# Minibinder designs against molybdopterin molybdotransferase

Our target is molybdopterin molybdotransferase from Tylenchoidea.

Target sequence: MNLKKFSHNISNLSEFKFSDMRFSVLTVSDSSSQNPSLDKSGPLLIELFSNSLKFIEKAQLIDYKIVPDDKKEIVGYLRNNTTKVDCILTTGGTGFAKRDVTPEATKEVIERECPGIVTSLLVGGLRSTPFAALTRLAAGIAGNCLIINLPGSPKAVQEGFVILEEILPHAISLLKEDFDEIKKDHENISL

Starting minibinder: SRIMTDEENQRLIELAVELLKEHGASDELAEKYRKKQEKSVRDGFRGKDFLEVLIVHKQQFKAFAKRGGVWIPEEEIEKFFEDFKN

Structure prediction before any mutation:
């Protein structure tokens, strides 16, 4: 038995360490795509996960990208990265404007919806403002990658992070452990 | 557009290490930052847009300094990375 894997399984109880999370951050913003210095929310996500006590040295940023509010560019990024990271966090493009299409792009890519994650984010936002009800979010699994939409404002990013910090370490561990078991089985069969 | 080169990444890391030391980081803490950032460059920053990579360096520096108890005024950090951009 691998002592490291055994330790992770035993640590399902509170205060134990969780698996590494390789993640990317996608900002969806017409203005920020023209001037990256305008993006306050993507950098805040990077900072929050880098400082998280739940993720200390276990959350690894793989990519940060800014795209315009364009469905093809969002879908292209998501598809390109679902094989490279365990989690893609998006911010922006979740309102009622015609160009707010991040949830639709996300739904085109995911294979299995995660409505519990969306519900948790909306409930968290509603504790701060009734206007959180106007946020359109999607979350789901594509292959072995979790994709989660966040609203575009720094305040909403902070609020979403508090929710996600509590659940992502375990969620990512579940996805990675299942994937690793499948991969080991295929290697044994091919002998 | 403009790609951040390996030489620019390494130069930025060296300058950031010196900034940490100027504000009281031990040699050990500063070397931990260097190794962490050199790994990040190898794993993900190569061939990436200059401004996007610069933003990542800045946010990771801010997080590292805060965690390490190294007090640097935010305006000084912003100026440091803006100066590197130019």
């Amino acid at each position: 038995m691998n002592l490291k894997k055994f330790s992770h399984n035993i640590s399902n109880l509170s205060e134990f360490k969780f698996s590494d999370m390789r993640f990317s951050v996608l900002t969806v913003s017409d203005s920020s795509s023209q001037n990256p210095s305008l993006d306050k929310s993507g950098p805040l996500l990077i900072e929050l996960f880098s400082n998280s006590l739940k993720f200390i040295e276990k959350a690894q940023l793989i990519d940060y990208k800014i795209v315009p509010d364009d469905k093809k560019e969002i879908v292209g990024y998501l598809r390109n990265n679902t094989t490279k990271v365990d989690c893609i966090l998006t911010t922006g493009g979740t309102g009622f404007a015609k160009r707010d299409v991040t949830p639709e792009a996300t739904k085109e890519v995911i294979e299995r919806e995660c409505p519990g994650i969306v519900t948790s984010l909306l409930v968290g936002g509603l504790r701060s403002t009734p206007f959180a009800a106007l946020t359109r979010l999607a979350a789901g699994i594509a292959g072995n990658c979790l994709i989660i939409n966040l609203p575009g404002s720094p305040k909403a990013v902070q609020e979403g992070f508090v929710i996600l910090e509590e659940i992502l370490p375990h969620a990512i561990s579940l996805l990675k452990e299942d994937f690793d078991e499948i991969k080991k089985d295929h290697e044994n069969i091919s002998l | 557009s403009r790609i951040m080169t390996d030489e620019e990444n390494q130069r930025l890391i060296e300058l950031a290490v010196e900034l940490l030391k100027e504000h009281g980081a031990s040699d050990e803490l500063a070397e931990k930052y260097r190794k962490k950032q050199e790994k990040s460059v190898r794993d993900g920053f190569r061939g990436k847009d200059f401004l996007e990579v610069l933003i990542v360096h800045k946010q990771q520096f801010k997080a590292f300094a805060k965690r390490g108890g190294v007090w640097i005024p935010e305006e000084e950090i912003e100026k440091f990375f803006e100066d590197f951009k130019n």

Every structure and outcome here is a computed prediction, not a laboratory measurement.

## Helix 3 and the loop before it

For binding to the target, E52W+R67Y is predicted to be strongly detrimental. In helix 3 of the starting binder, our incumbent, E52 lies against target Y64 and K65, forms a salt bridge with K65 and hydrogen-bonds to the backbone of I66. Binder R67 rests on target I56. With aromatic rings replacing both charges, the binder cannot be placed reliably.

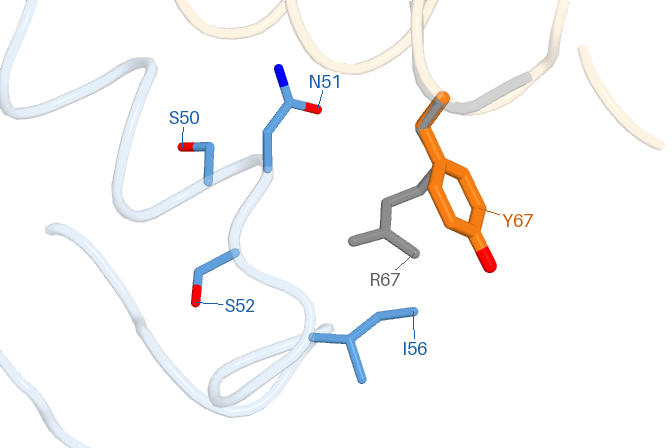
R67Y is overlaid on the incumbent's pose near target S50 and I56, with the old side chain gray, the new one orange and target residues blue. Each close-up shows one of several predicted models, with close polar atoms joined by dashes; the text counts only contacts that most of the models share.

Swapped into the incumbent, E52Y+A63Q greatly impairs predicted binding. Tyrosine removes the charge facing target K65, and glutamine enlarges a small side chain nestled against target S50. Either could be the trouble, but we have no trustworthy pose to inspect.

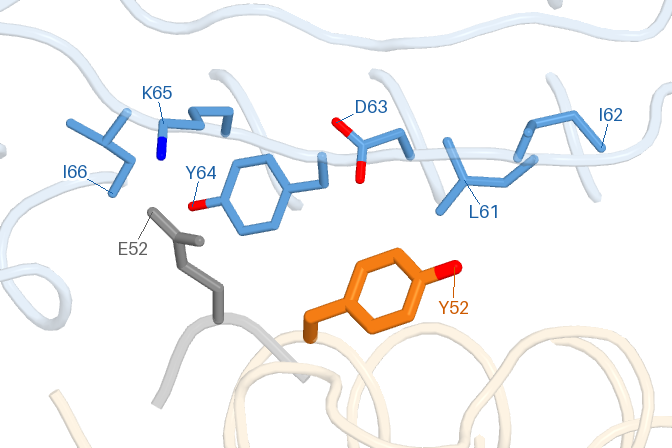
E52Y is shown with target Y64, K65 and I66.

Here's the takeaway for Q60Y+A63Q: predicted binding deteriorates sharply. Binder Q60 only grazes target I46, S50 and L61, a helical turn from binder A63. Enlarging both may crowd the surface around target S50, although the new pose is uncertain.

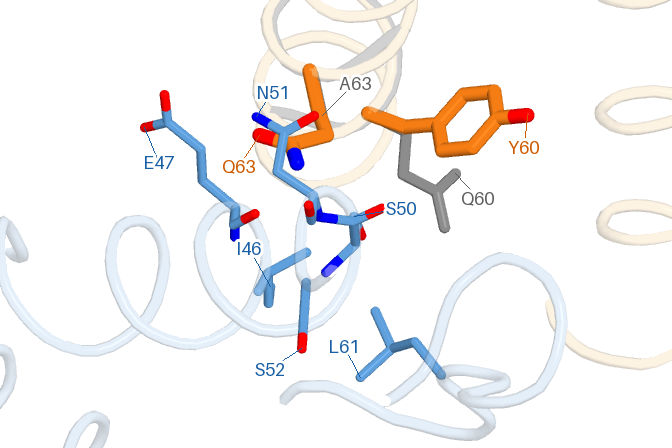
Q60Y+A63Q is overlaid on the incumbent's pose near target I46, S50 and L61.

For modelled binding, K48H+R67V is highly detrimental. Binder K48, in the loop before helix 3, forms a salt bridge with target D63, which a mostly neutral histidine would struggle to keep. Valine also has less reach than arginine toward target I56. No dependable pose emerges, and the starting design stays.

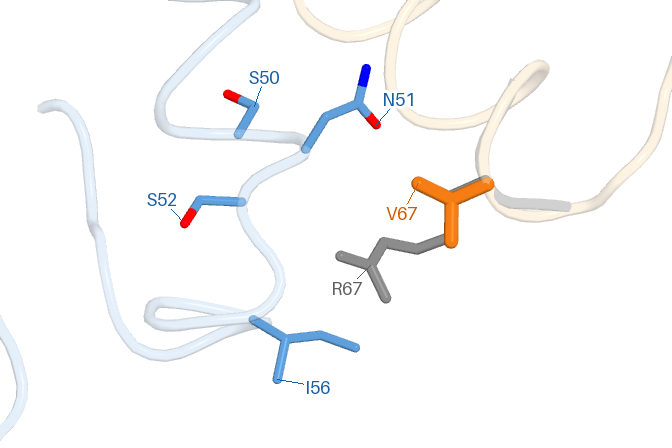
R67V is overlaid on the incumbent's pose near target S50, N51 and I56.

## The central face of helix 3

Introduced into the incumbent, F45N+Q59V greatly boosts predicted binding, and we carry both forward. Binder Q59 sits against target P43 and I46, hydrogen-bonding to the P43 backbone and to E47. Valine gives up those bonds and packs against all three residues, suggesting that a compact, nonpolar side chain suits this target helix. In the binder's loop, F45 has no stable contact, while N45 brushes target I62 and D63. We cannot divide the credit between the two substitutions.

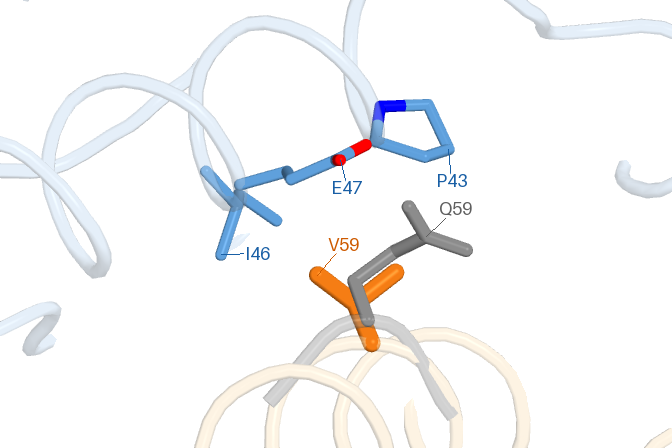
Q59V is shown with target P43, I46 and E47.

The takeaway for E52V+Q60M is that expected binding falls steeply. Valine cannot reproduce the polar bonds from binder E52 to target K65 and I66, while methionine replaces a glutamine that just reaches target L61. The resulting placement is too uncertain to interpret.

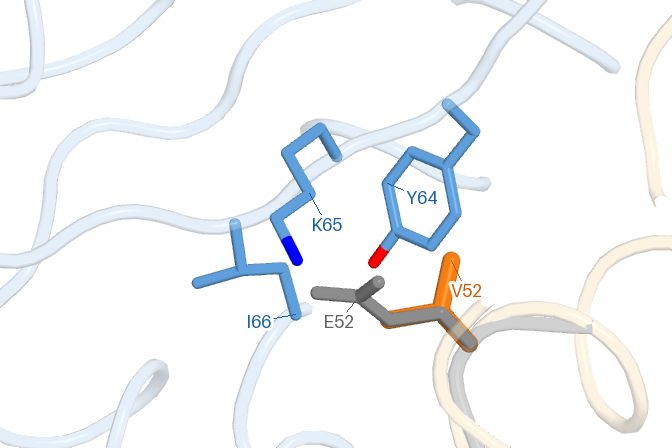
E52V is overlaid on the incumbent's pose near target Y64, K65 and I66.

For binding, E52D+I55V is computed to be very damaging. Each side chain loses just one carbon, yet the binder no longer settles into a clear pose. Aspartate keeps the charge but may fall short of target K65 and I66, and valine may fill less of isoleucine's space among target P36, P43 and Y64.

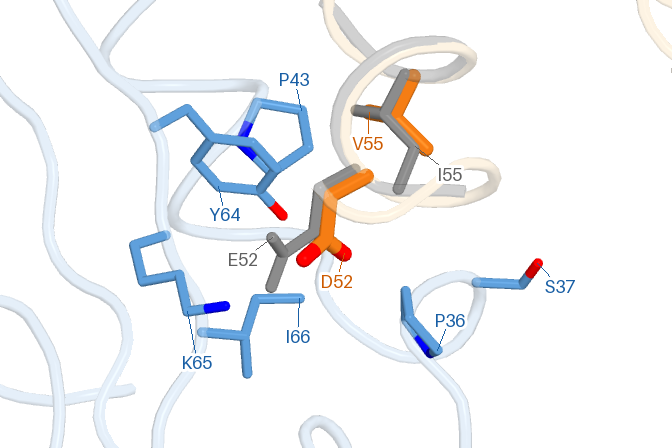
E52D+I55V is overlaid on the incumbent's pose near target P36, P43, Y64 and K65.

Placed in the incumbent, K48M+Q60L severely weakens predicted binding. Methionine resembles lysine in shape but has no charge to offer target D63, and leucine replaces the glutamine skimming target L61. The missing salt bridge is a plausible cause, though we lack a reliable structure to check.

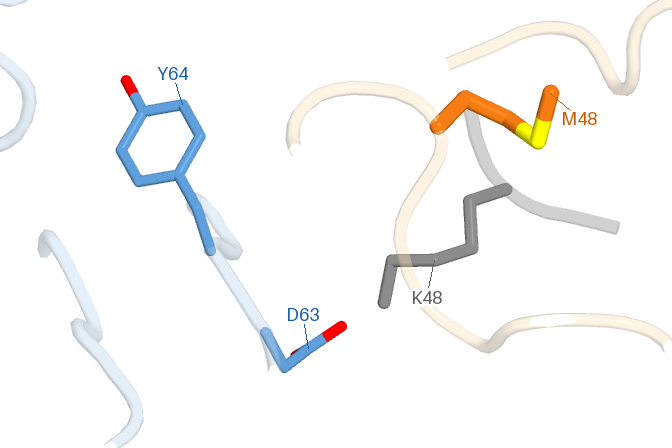
K48M is overlaid on the incumbent's pose near target D63 and Y64.

## The two ends of helix 3

Here's the result for G68Y+W71D: predicted binding improves, and this design becomes the incumbent. At the end of binder helix 3, G68 has no lasting contact, whereas tyrosine reaches out to hydrogen-bond with target E57. That bond may help. Binder loop position 71 makes no steady contact before or after, but could contribute indirectly.

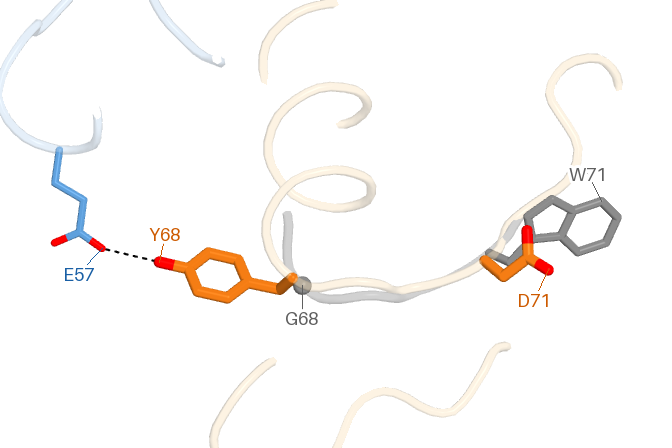
G68Y+W71D is shown with target E57.

For predicted binding, E52V+R67I is strongly detrimental. Binder V52 touches target P36 and Y64 but loses glutamate's bonds to K65 and I66, and binder position 67 shifts from target I56 to K58. Elsewhere, binder K32 and Y68 lose their bonds to target E57, as does binder D43 to target Q60. The disturbance seems to spread across the interface.

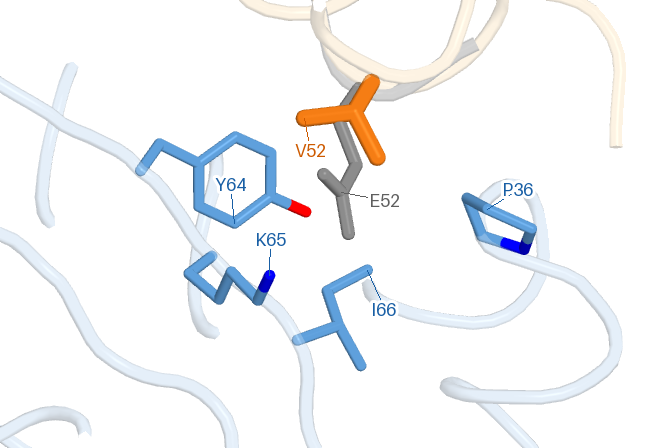
E52V is shown with target P36, Y64, K65 and I66.

Swapped into the incumbent, D49G+K85G impairs modelled binding. Neither binder position, 49 in the loop or 85 in helix 4, steadily touches the target before or after, so contacts don't explain this. Flexible glycines might loosen the binder's own fold.

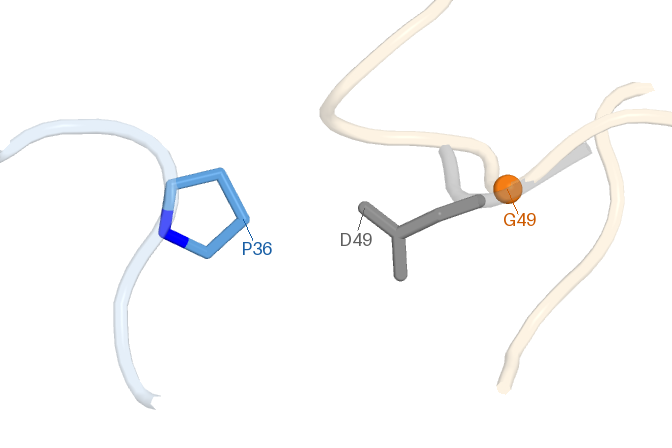
D49G is shown with target P36.

The takeaway for D49S+E52R is a large drop in predicted binding. Serine replaces a loop residue with no regular target partner, while arginine reverses the charge facing target K65. Repulsion is a reasonable guess, but the binder's position is unresolved.

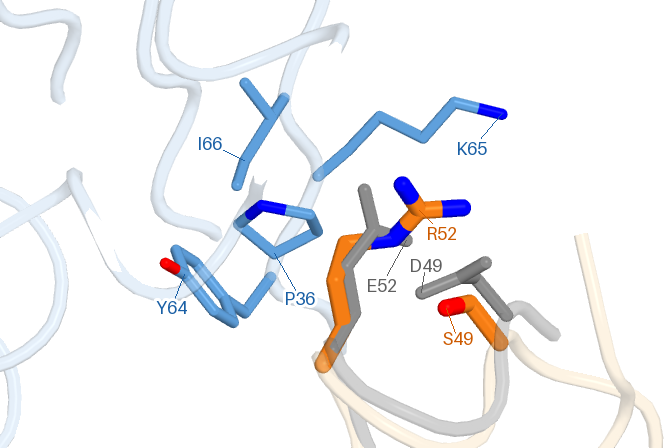
D49S+E52R is shown with target P36, Y64, K65 and I66.

For binding to the target, I55K+R67I is expected to be very harmful. Lysine brings a charge to where binder I55 meets the rings of target P36, P43 and Y64, and isoleucine replaces the arginine lying on target I56. Burying a charge is usually costly, though no credible pose confirms that here.

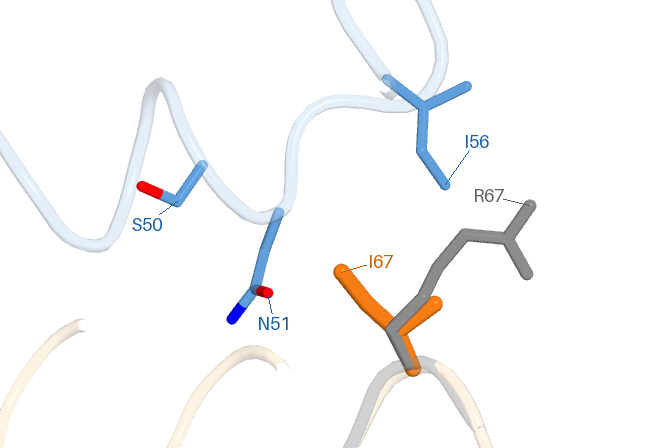
R67I is overlaid on the incumbent's pose near target S50, N51 and I56.

## Helix 2, the loop and the start of helix 3

Introduced into the incumbent, D43E+E52Y greatly impairs computed binding. In binder helix 2, D43 hydrogen-bonds to target Q60, whereas the longer E43 merely brushes Q60 and I62. Binder Y52 lies against target P36, Y64, K65 and I66, keeping the backbone hydrogen bond but losing the salt bridge. Its broader contact evidently does not make up for what the pair disrupts.

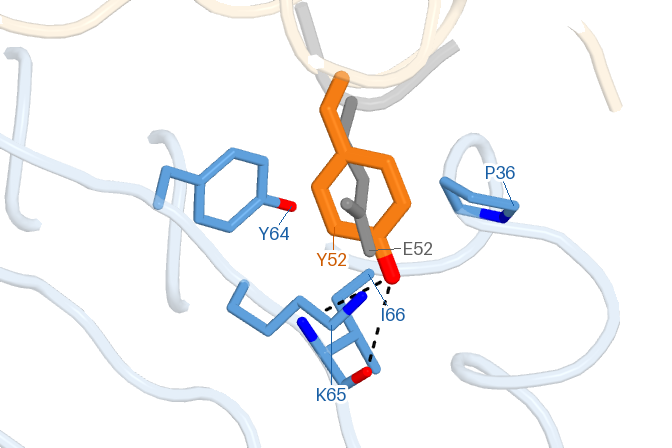
E52Y is shown with target P36, Y64, K65 and I66.

Here's the takeaway for N45F+D49P: predicted binding improves, and both substitutions join the incumbent. Where binder N45 grazes target I62 and D63, the restored phenylalanine packs against L61, I62 and D63, contacts it lacks in the starting design. Binder P49 lightly touches target K65, unlike D49, and may stiffen the loop so that the ring sits better. The gain comes even though binder E52 loses its salt bridge to target K65.

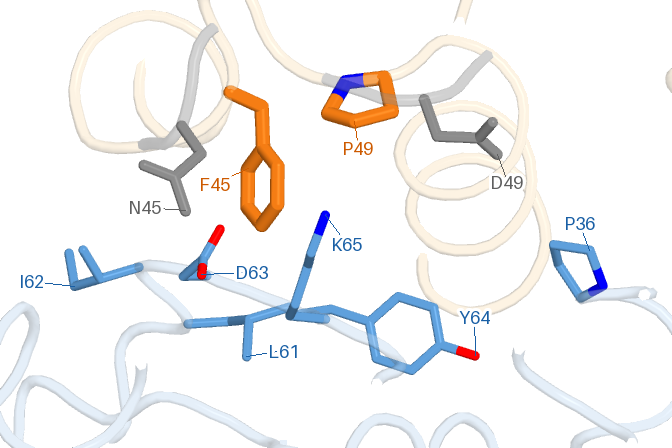
N45F+D49P is shown with target L61, I62, D63 and K65.

For modelled binding, K32R+I55V is detrimental, so the incumbent stays. In binder helix 2, K32 just reaches target E57, while R32 has no consistent partner. Binder V55 keeps target P43 and Y64 but loses P36, which may be the cost. Salt bridges appear from binder E52 to target K65 and from binder R67 to target E57, yet they do not rescue the design.

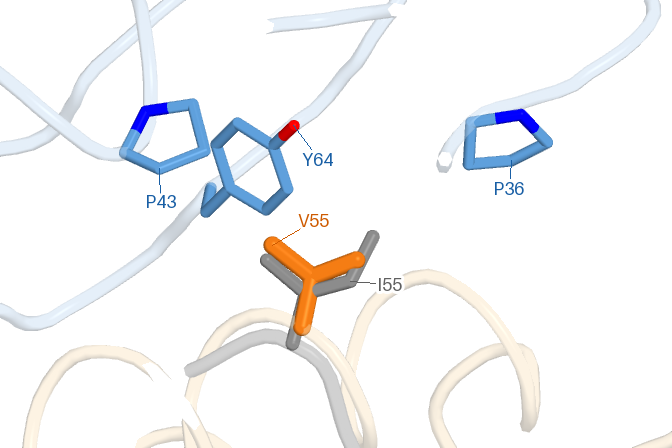
I55V is shown with target P36, P43 and Y64.

## The whole interface

The best design carries D49P+Q59V+G68Y+W71D. It has a confidently modelled interface and is predicted to bind far better than the start.

Its sequence: SRIMTDEENQRLIELAVELLKEHGASDELAEKYRKKQEKSVRDGFRGKPFLEVLIVHKVQFKAFAKRYGVDIPEEEIEKFFEDFKN

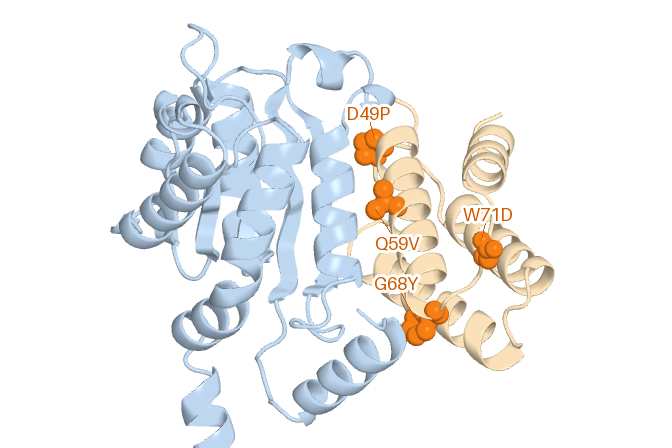
The whole complex shows the target in pale blue and the binder in pale orange, with side chains that differ from the start as orange spheres.

So what does this target want? The predictions favor a nonpolar face on binder helix 3: L51 on target P36, I55 among target P36, P43 and Y64, V56 on target L61 and Y64, and a compact V59 against target P43, I46 and E47. Alongside it, they favor binder F45 on target L61 to D63, accompanied by P49, with a positive K48 facing target D63 and D43 hydrogen-bonding to target Q60. Binder Y68 and D71 are favored as a pair, though neither is among the final design's main contacts.

They also favor keeping glutamate at binder position 52, against target Y64. Every design that replaces it fares far worse, although its salt bridge appears dispensable. They disfavor designs that shorten or charge binder I55, neutralize K48, enlarge A63, replace Q60 or R67, or put glycines at 49 and 85. Because the substitutions all come in pairs, each lesson about a single position remains an inference.